The target is a radical SAM protein from Bacillales, possibly a single domain of it.

Target sequence: MEDVFILDKRLGIAVPVLDGEWEEYPQEERQEILFTWEKIRGGIPDRISELETQINRRQDQLADEENFELSCKLNSEIADLASIINDLWLWYRANQEIGGKLHR

Starting minibinder: NDLEEREEKFKERQAKYLEKFVEKHKKYLPPEIVEEVKSKLEEFKKKGDLIILIIIMLILKDYAESIANQ

The two are predicted to dock like this:
Amino acid sequence: MEDVFILDKRLGIAVPVLDGEWEEYPQEERQEILFTWEKIRGGIPDRISELETQINRRQDQLADEENFELSCKLNSEIADLASIINDLWLWYRANQEIGGKLHR
Amino acid sequence: NDLEEREEKFKERQAKYLEKFVEKHKKYLPPEIVEEVKSKLEEFKKKGDLIILIIIMLILKDYAESIANQ
């Protein structure tokens, strides 16, 4: 079970990585994998909220920032955070096709 | 569902923020970058794809890094 899920430090969640084909996994192990993924997926909305908060803080700083170079630095940090959020949305929507994200 | 509504609200906030960012810093931005950002914001309004907004942020990031190295 733990061998299937690997923490993605950038995303802040464990994602499934299969060693082999999904259909070759024993049925009991497949059920455990699906159950575990639903638990992790259920935490994605909270993870997105954490990242949105980090974006909001940077946008608040930008409202008072007059230095162009510092404003551009804050904007680039927002871009990185938004990219993580986009990837989390893609993982969240992939729950119906666990084989699609788990390789197959 | 709640996440889809949050997604749409988040995208709208980022689009409005980017419009304000470009307008606030217009005097520091080349006209071709301003026009490209405006064109992509119109594309975002039609398609609603967050990737379009991320591309805008990357365009601004790349420019900012280029002038920071001067």
């Amino acid at each position: 079970m733990e061998d299937v899920f690997i923490l993605d430090k950038r995303l802040g969640i464990a994602v499934p990585v299969l060693d082999g084909e999904w259909e070759e996994y024993p049925q009991e192990e497949r059920q455990e994998i699906l159950f575990t993924w639903e638990k992790i997926r259920g935490g994605i909305p909270d993870r997105i909220s954490e990242l949105e908060t980090q974006i909001n803080r940077r946008q608040d700083q930008l409202a008072d920032e007059e230095n162009f170079e510092l404003s551009c630095k804050l904007n680039s940090e927002i871009a990185d955070l938004a990219s993580i959020i986009n990837d989390l949305w893609l993982w969240y929507r992939a729950n119906q096709e666990i084989g699609g994200k788990l390789h197959r | 569902n709640d996440l889809e509504e949050r997604e749409e609200k988040f995208k709208e906030r980022q689009a409005k923020y980017l419009e304000k960012f470009v307008e606030k810093h217009k005097k520091y931005l080349p006209p071709e970058i301003v026009e490209e950002v405006k064109s992509k914001l119109e594309e975002f309004k039609k398609k609603g794809d967050l990737i379009i907004l991320i591309i805008i942020m990357l365009i601004l990031k790349d420019y900012a890094e280029s002038i920071a190295n001067q």

All structures and outcomes here come from computed predictions, not from measurements.

The first mutant, Glu7Asp/Met57Lys, is predicted to be damaging relative to the starting design, our baseline. Binder Asp7 keeps the salt bridge to target Arg93, while Lys57 adds a hydrogen bond to target Asn75 but brings a charge beside Ile78 and Ala79. That nonpolar patch may prefer methionine, although either mutation could be responsible.

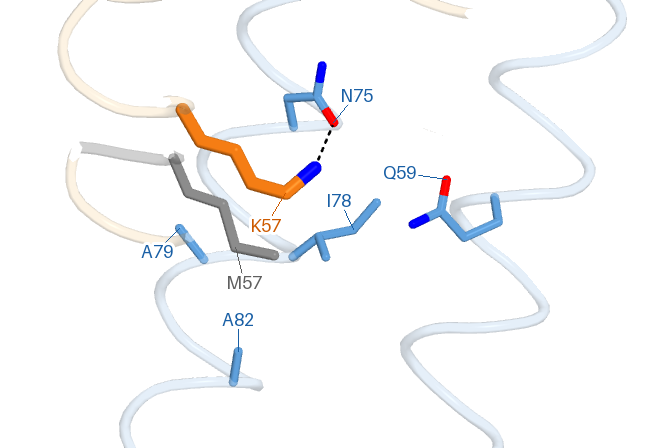
Binder Met57Lys is shown with target Asn75, Ile78 and Ala79, with the old side chain gray, the new one orange and target residues blue. These views use one predicted model apiece and draw its polar contacts as dashes; the discussion ignores those that don't recur across predictions.

Lys24Tyr/Tyr28Met is predicted to be tolerated. The binder gives up hydrogen bonds from Lys24 to the backbone of target Leu62 and Glu65, while Met28 still rests on target Phe68. Those bonds seem dispensable here, but with no gain the baseline stays.

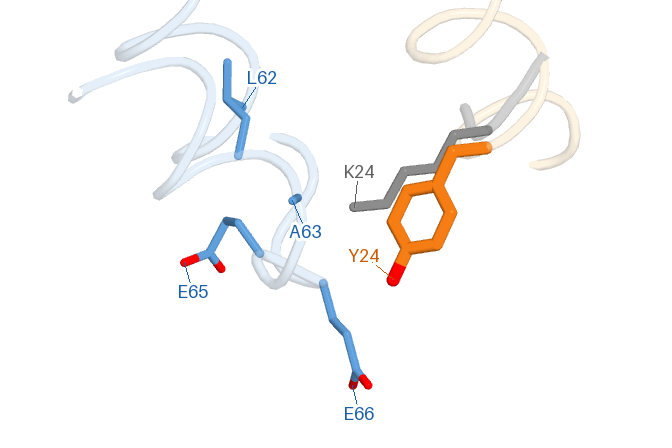
Binder Lys24Tyr with target Leu62, Glu65 and Glu66.

For Tyr17Arg/Met57Leu, the predicted effect is harmful. Binder Arg17 hydrogen-bonds to target Asn75 but loses the tyrosine's packing against Leu62 and Ile78, and binder Leu57 also lets go of Ile78. Uncovering these hydrophobic side chains is a plausible cost.

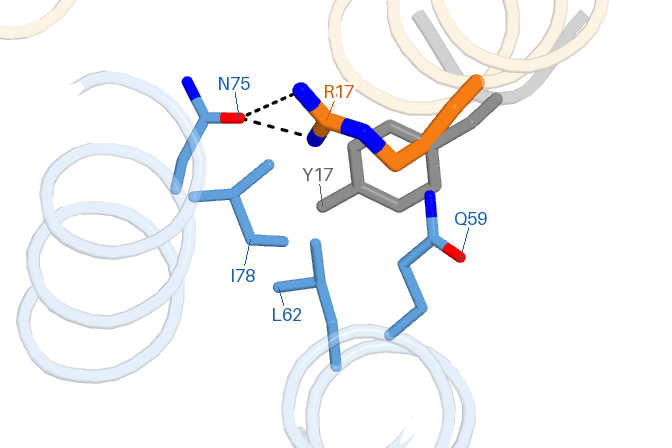
Binder Tyr17Arg with target Leu62, Asn75 and Ile78.

Gln14Leu/Tyr28His is predicted to be harmless, leaving the baseline unchanged. Binder Leu14 cannot make the glutamine's hydrogen bond to target Gln59 and only grazes the surface. Binder His28 keeps the contact with target Phe68, which apparently accepts several partners at this position.

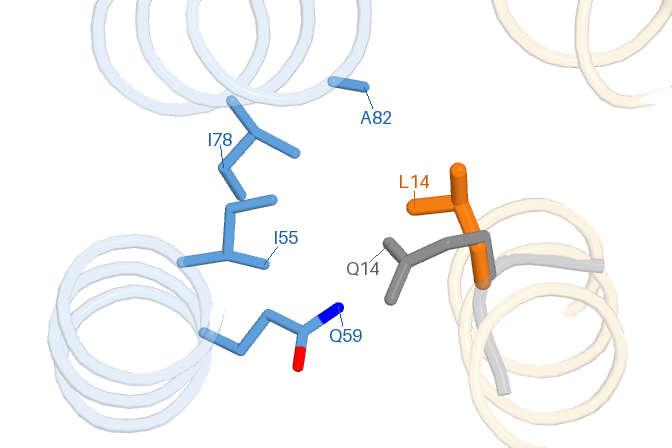
Binder Gln14Leu with target Gln59, Ile78 and Ala82.

Next, Phe21Ile/Tyr28Trp is predicted to be damaging. Binder Phe21 spans target Leu62, Ser71, Cys72 and Asn75, whereas the shorter, branched isoleucine reaches only Leu62. That loss may explain the result, though the bulky Trp28, still against target Phe68, could contribute.

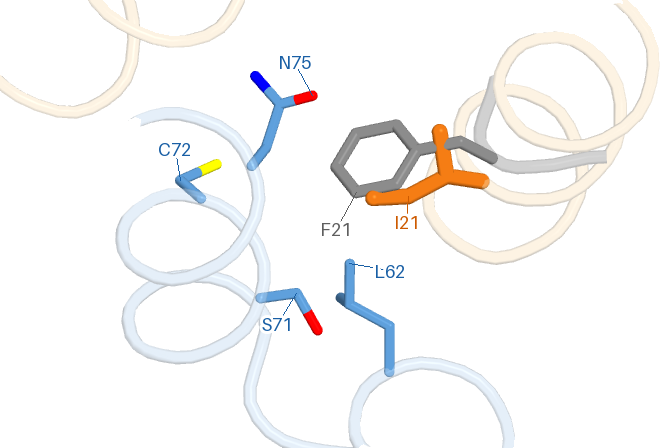
Binder Phe21Ile with target Leu62, Ser71, Cys72 and Asn75.

Lys24Arg/His25Gln is predicted to be neutral and is not kept. Binder Arg24 donates hydrogen bonds to the same stretch of target backbone as the lysine, and Gln25 takes over the histidine's contact with target Phe68. Similar chemistry fits the similar outcome.

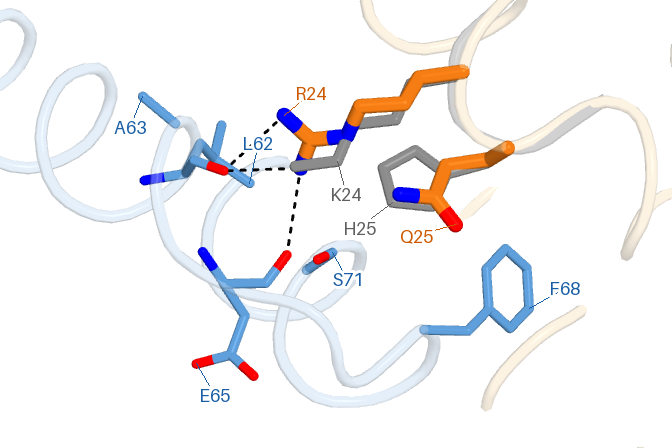
Binder Lys24Arg/His25Gln with target Leu62, Glu65 and Phe68.

With Phe10Lys/Leu29Met, the prediction is severely damaging. In the baseline, binder Phe10 lies against target Glu52, Ile55, Ile85 and Trp89, and the loop residue Leu29 touches target Phe68. The mutant cannot be placed reliably on the target, so its contacts are unknown. A charge in the largely hydrophobic site of Phe10 is a reasonable suspect.

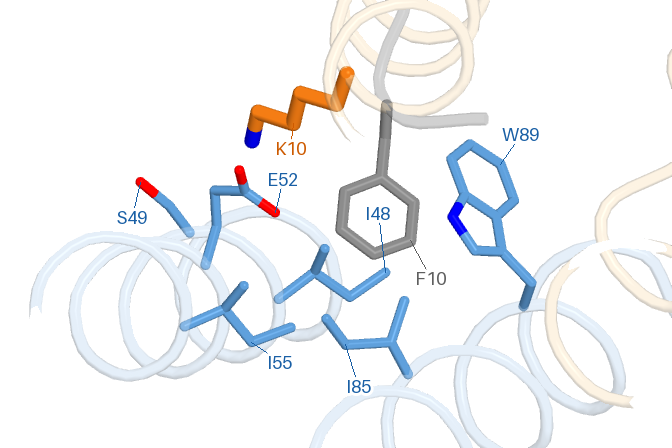
Binder Phe10Lys with target Glu52, Ile55, Ile85 and Trp89.

His25Phe/Ile51Leu is predicted to be advantageous, and both mutations enter the baseline. Binder Phe25 keeps the contact with target Phe68 and adds Ser71, while position 51 goes from brushing target Asn86 to having no consistent partner. The backbone of binder Met57 also gains a hydrogen bond to target Asn75, although Lys61 loses its salt bridge to target Asp80. A more hydrophobic ring may suit Phe68, but we cannot separate the two mutations.

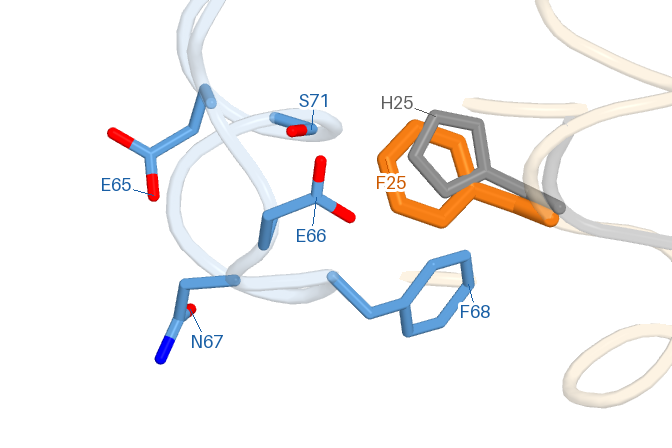
Binder His25Phe with target Phe68 and Ser71.

Against this new baseline, Leu3Glu/Phe10Leu is predicted to be tolerated, and it is not carried forward. Binder Glu3 retains target Pro45 but loses Trp89 and Tyr92. Binder Leu10 retains target Glu52 and Ile55 but loses Ile85. A smaller hydrophobic residue thus seems acceptable at position 10, perhaps offset by new contacts from binder Tyr17 and Phe25.

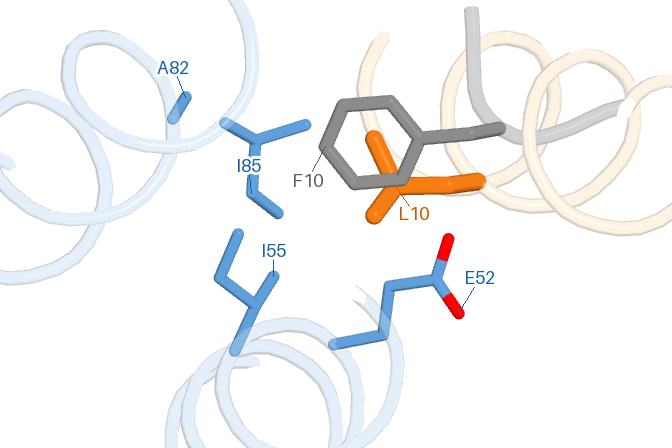
Binder Phe10Leu with target Glu52, Ile55 and Ile85.

Lys24Arg/Leu50Ala is predicted to be harmful. Binder Arg24 still bonds to the target backbone, but Ala50 scarcely reaches target Asn86, where the leucine sits snugly. Binder Met57 also loses its contacts with target Asn75 and Ile78. Since Arg24 is tolerated in an earlier pairing, suspicion falls on the shortened side chain at position 50.

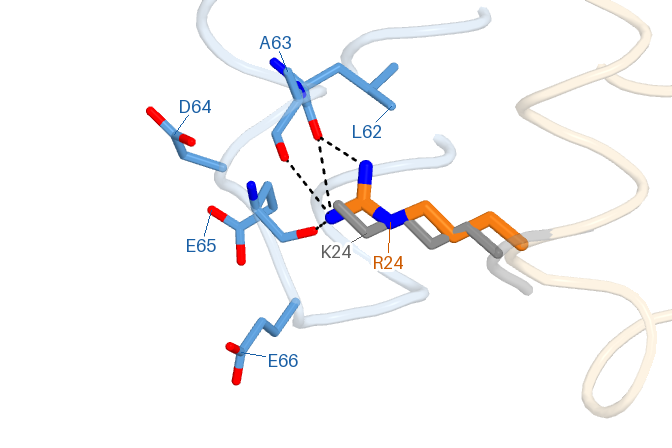
Binder Lys24Arg with target Leu62, Ala63 and Glu65.

The pair Phe25Trp/Lys61Pro is predicted to be damaging. Binder Trp25 adds target Glu66 and Asn67 to its neighbours, and Pro61 still touches target Ser76, but binder Tyr17 loses its hold on Asn75 and Ile78. Proline lacks a backbone amide hydrogen and may distort the binder's third helix, or the larger ring may shift the fit.

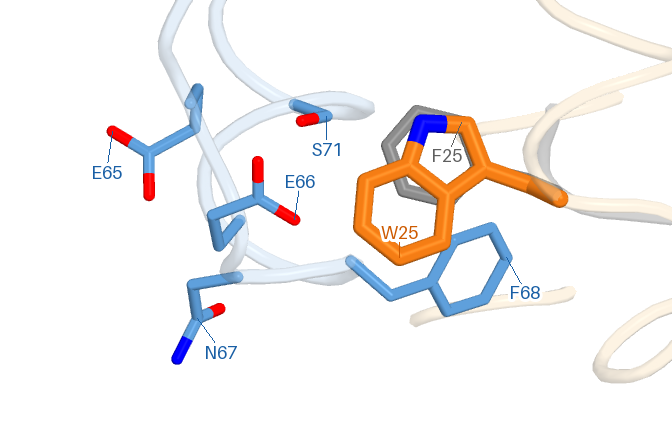
Binder Phe25Trp with target Glu66, Asn67, Phe68 and Ser71.

Phe21Met/Lys24Ala is predicted to be very harmful. Binder Met21 trades the ring's broad packing for a glancing contact with target Asn75, and Ala24 has no side-chain donor for the target backbone. Binder Phe25 and Leu29 lose contacts too. Weakening neighbouring helical turns together probably loosens this end of the interface.

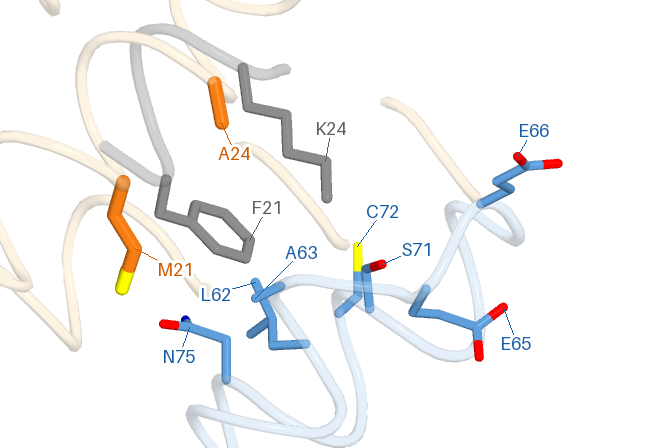
Binder Phe21Met/Lys24Ala with target Leu62, Glu65, Cys72 and Asn75.

For Glu7Met/Ile54Leu, the predicted effect is helpful, and this mutant becomes the baseline. Binder Met7 gives up the salt bridge to target Arg93, keeps Trp89 and reaches Ile48 and Ile85. Binder Leu54 adds target Ser83 to its contacts with Ala82 and Asn86. Nearby, binder Leu3 and Glu4 gain target Ile48 and Trp89, respectively. Fuller coverage of this nonpolar surface may outweigh the lost charge pair, though the credit belongs to the mutations jointly.

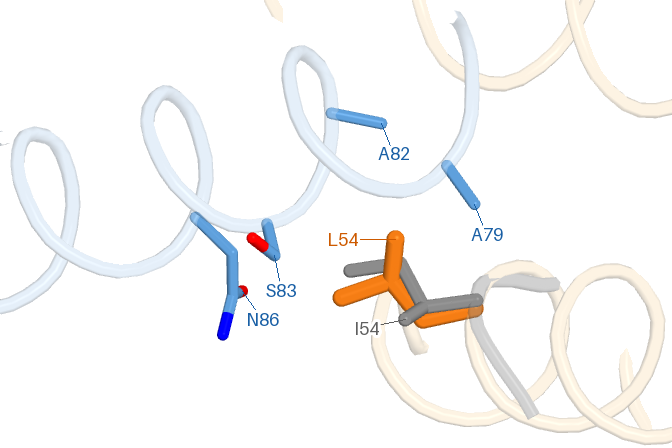
Binder Ile54Leu with target Ala82, Ser83 and Asn86.

Arg6Tyr/Leu60Phe is predicted to be strongly damaging. Binder Arg6 makes a salt bridge to target Glu52 and a hydrogen bond to the backbone of Pro45. The tyrosine instead hydrogen-bonds to Glu52 and leans on target Ile48. Binder position 60 only skims the target with either side chain. The salt bridge from binder Lys61 to target Asp80, present again in this baseline, also disappears. These contacts do not tell us which mutation matters more.

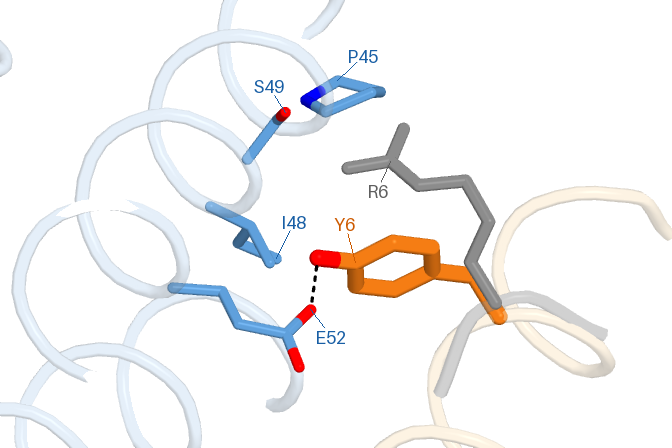
Binder Arg6Tyr with target Pro45, Ile48 and Glu52.

Leu3Met/Leu60Phe is predicted to be harmful. Binder Met3 preserves the leucine's contacts with target Pro45, Ile48, Trp89 and Tyr92, and Phe60 hardly meets the target. However, binder Tyr17 and Met57 both lose hydrogen bonds to target Asn75, suggesting that extra bulk at position 60 may disturb the interface indirectly.

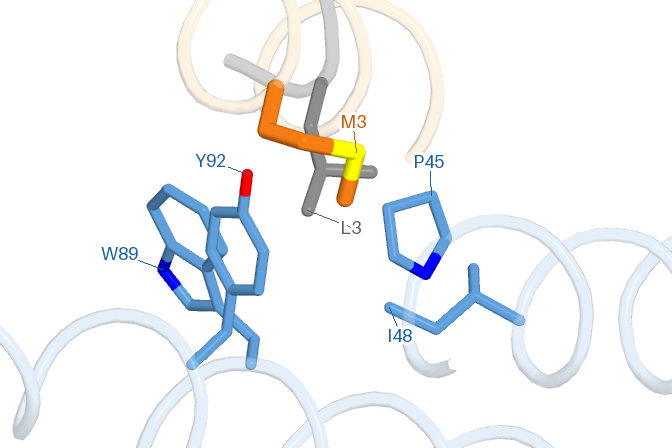
Binder Leu3Met with target Pro45, Ile48, Trp89 and Tyr92.

Leu3Met/Arg6Tyr is predicted to be harmless, so the baseline stands. Binder Met3 again matches the leucine's contacts, and Tyr6 again replaces the arginine's bonds with a hydrogen bond to target Glu52 and packing against Ile48. Because these mutations are tolerated together, Leu60Phe is the likely liability in the previous two mutants, although it is never tested alone.

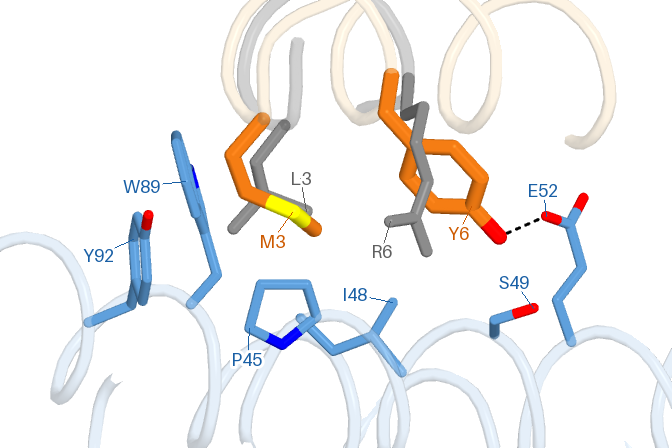
Binder Leu3Met/Arg6Tyr with target Pro45, Ile48, Glu52 and Trp89.

The best design overall carries Glu7Met/His25Phe/Ile51Leu/Ile54Leu. Together these mutations are predicted to be highly advantageous over the start, and the interface is modelled with confidence.

Final sequence: NDLEERMEKFKERQAKYLEKFVEKFKKYLPPEIVEEVKSKLEEFKKKGDLLILLIIMLILKDYAESIANQ

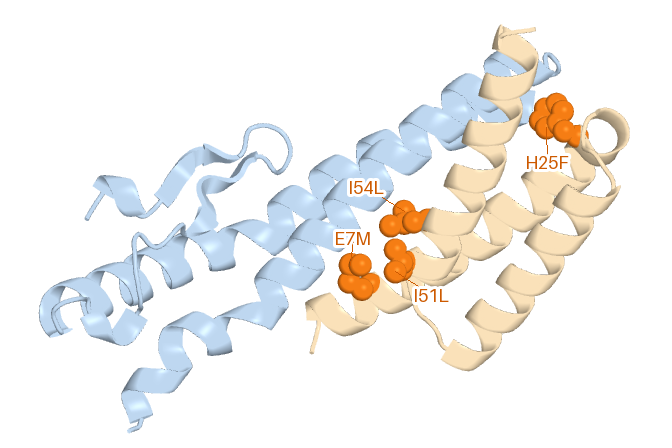
The whole final complex, with the target pale blue, the binder pale orange and side chains that differ from the start as orange spheres.

So what does this target want? The predictions favor broad hydrophobic coverage from the binder's first and third helices. At one end, that means a flexible nonpolar residue such as Met7 against target Ile48, Ile85 and Trp89, with phenylalanine or leucine at binder position 10 over target Ile55. Further along, they favor aromatic rings: Tyr17 over target Leu62 and Ile78, Phe21 over target Leu62 and Cys72, and Phe25 beside target Phe68. On the third helix, they favor Leu50, Leu54 and Met57, nonpolar side chains long enough to reach the target between Ile78 and Asn86.

Binder positions 3, 6, 14, 24 and 28 accept substitutions in at least some pairings, and individual salt bridges appear expendable. The predictions argue against positive charge at binder positions 10, 17 and 57, losing the ring at 21, trimming 50, enlarging 60, and combining tryptophan at 25 with proline at 61. Each of these preferences is inferred from mutations made in pairs.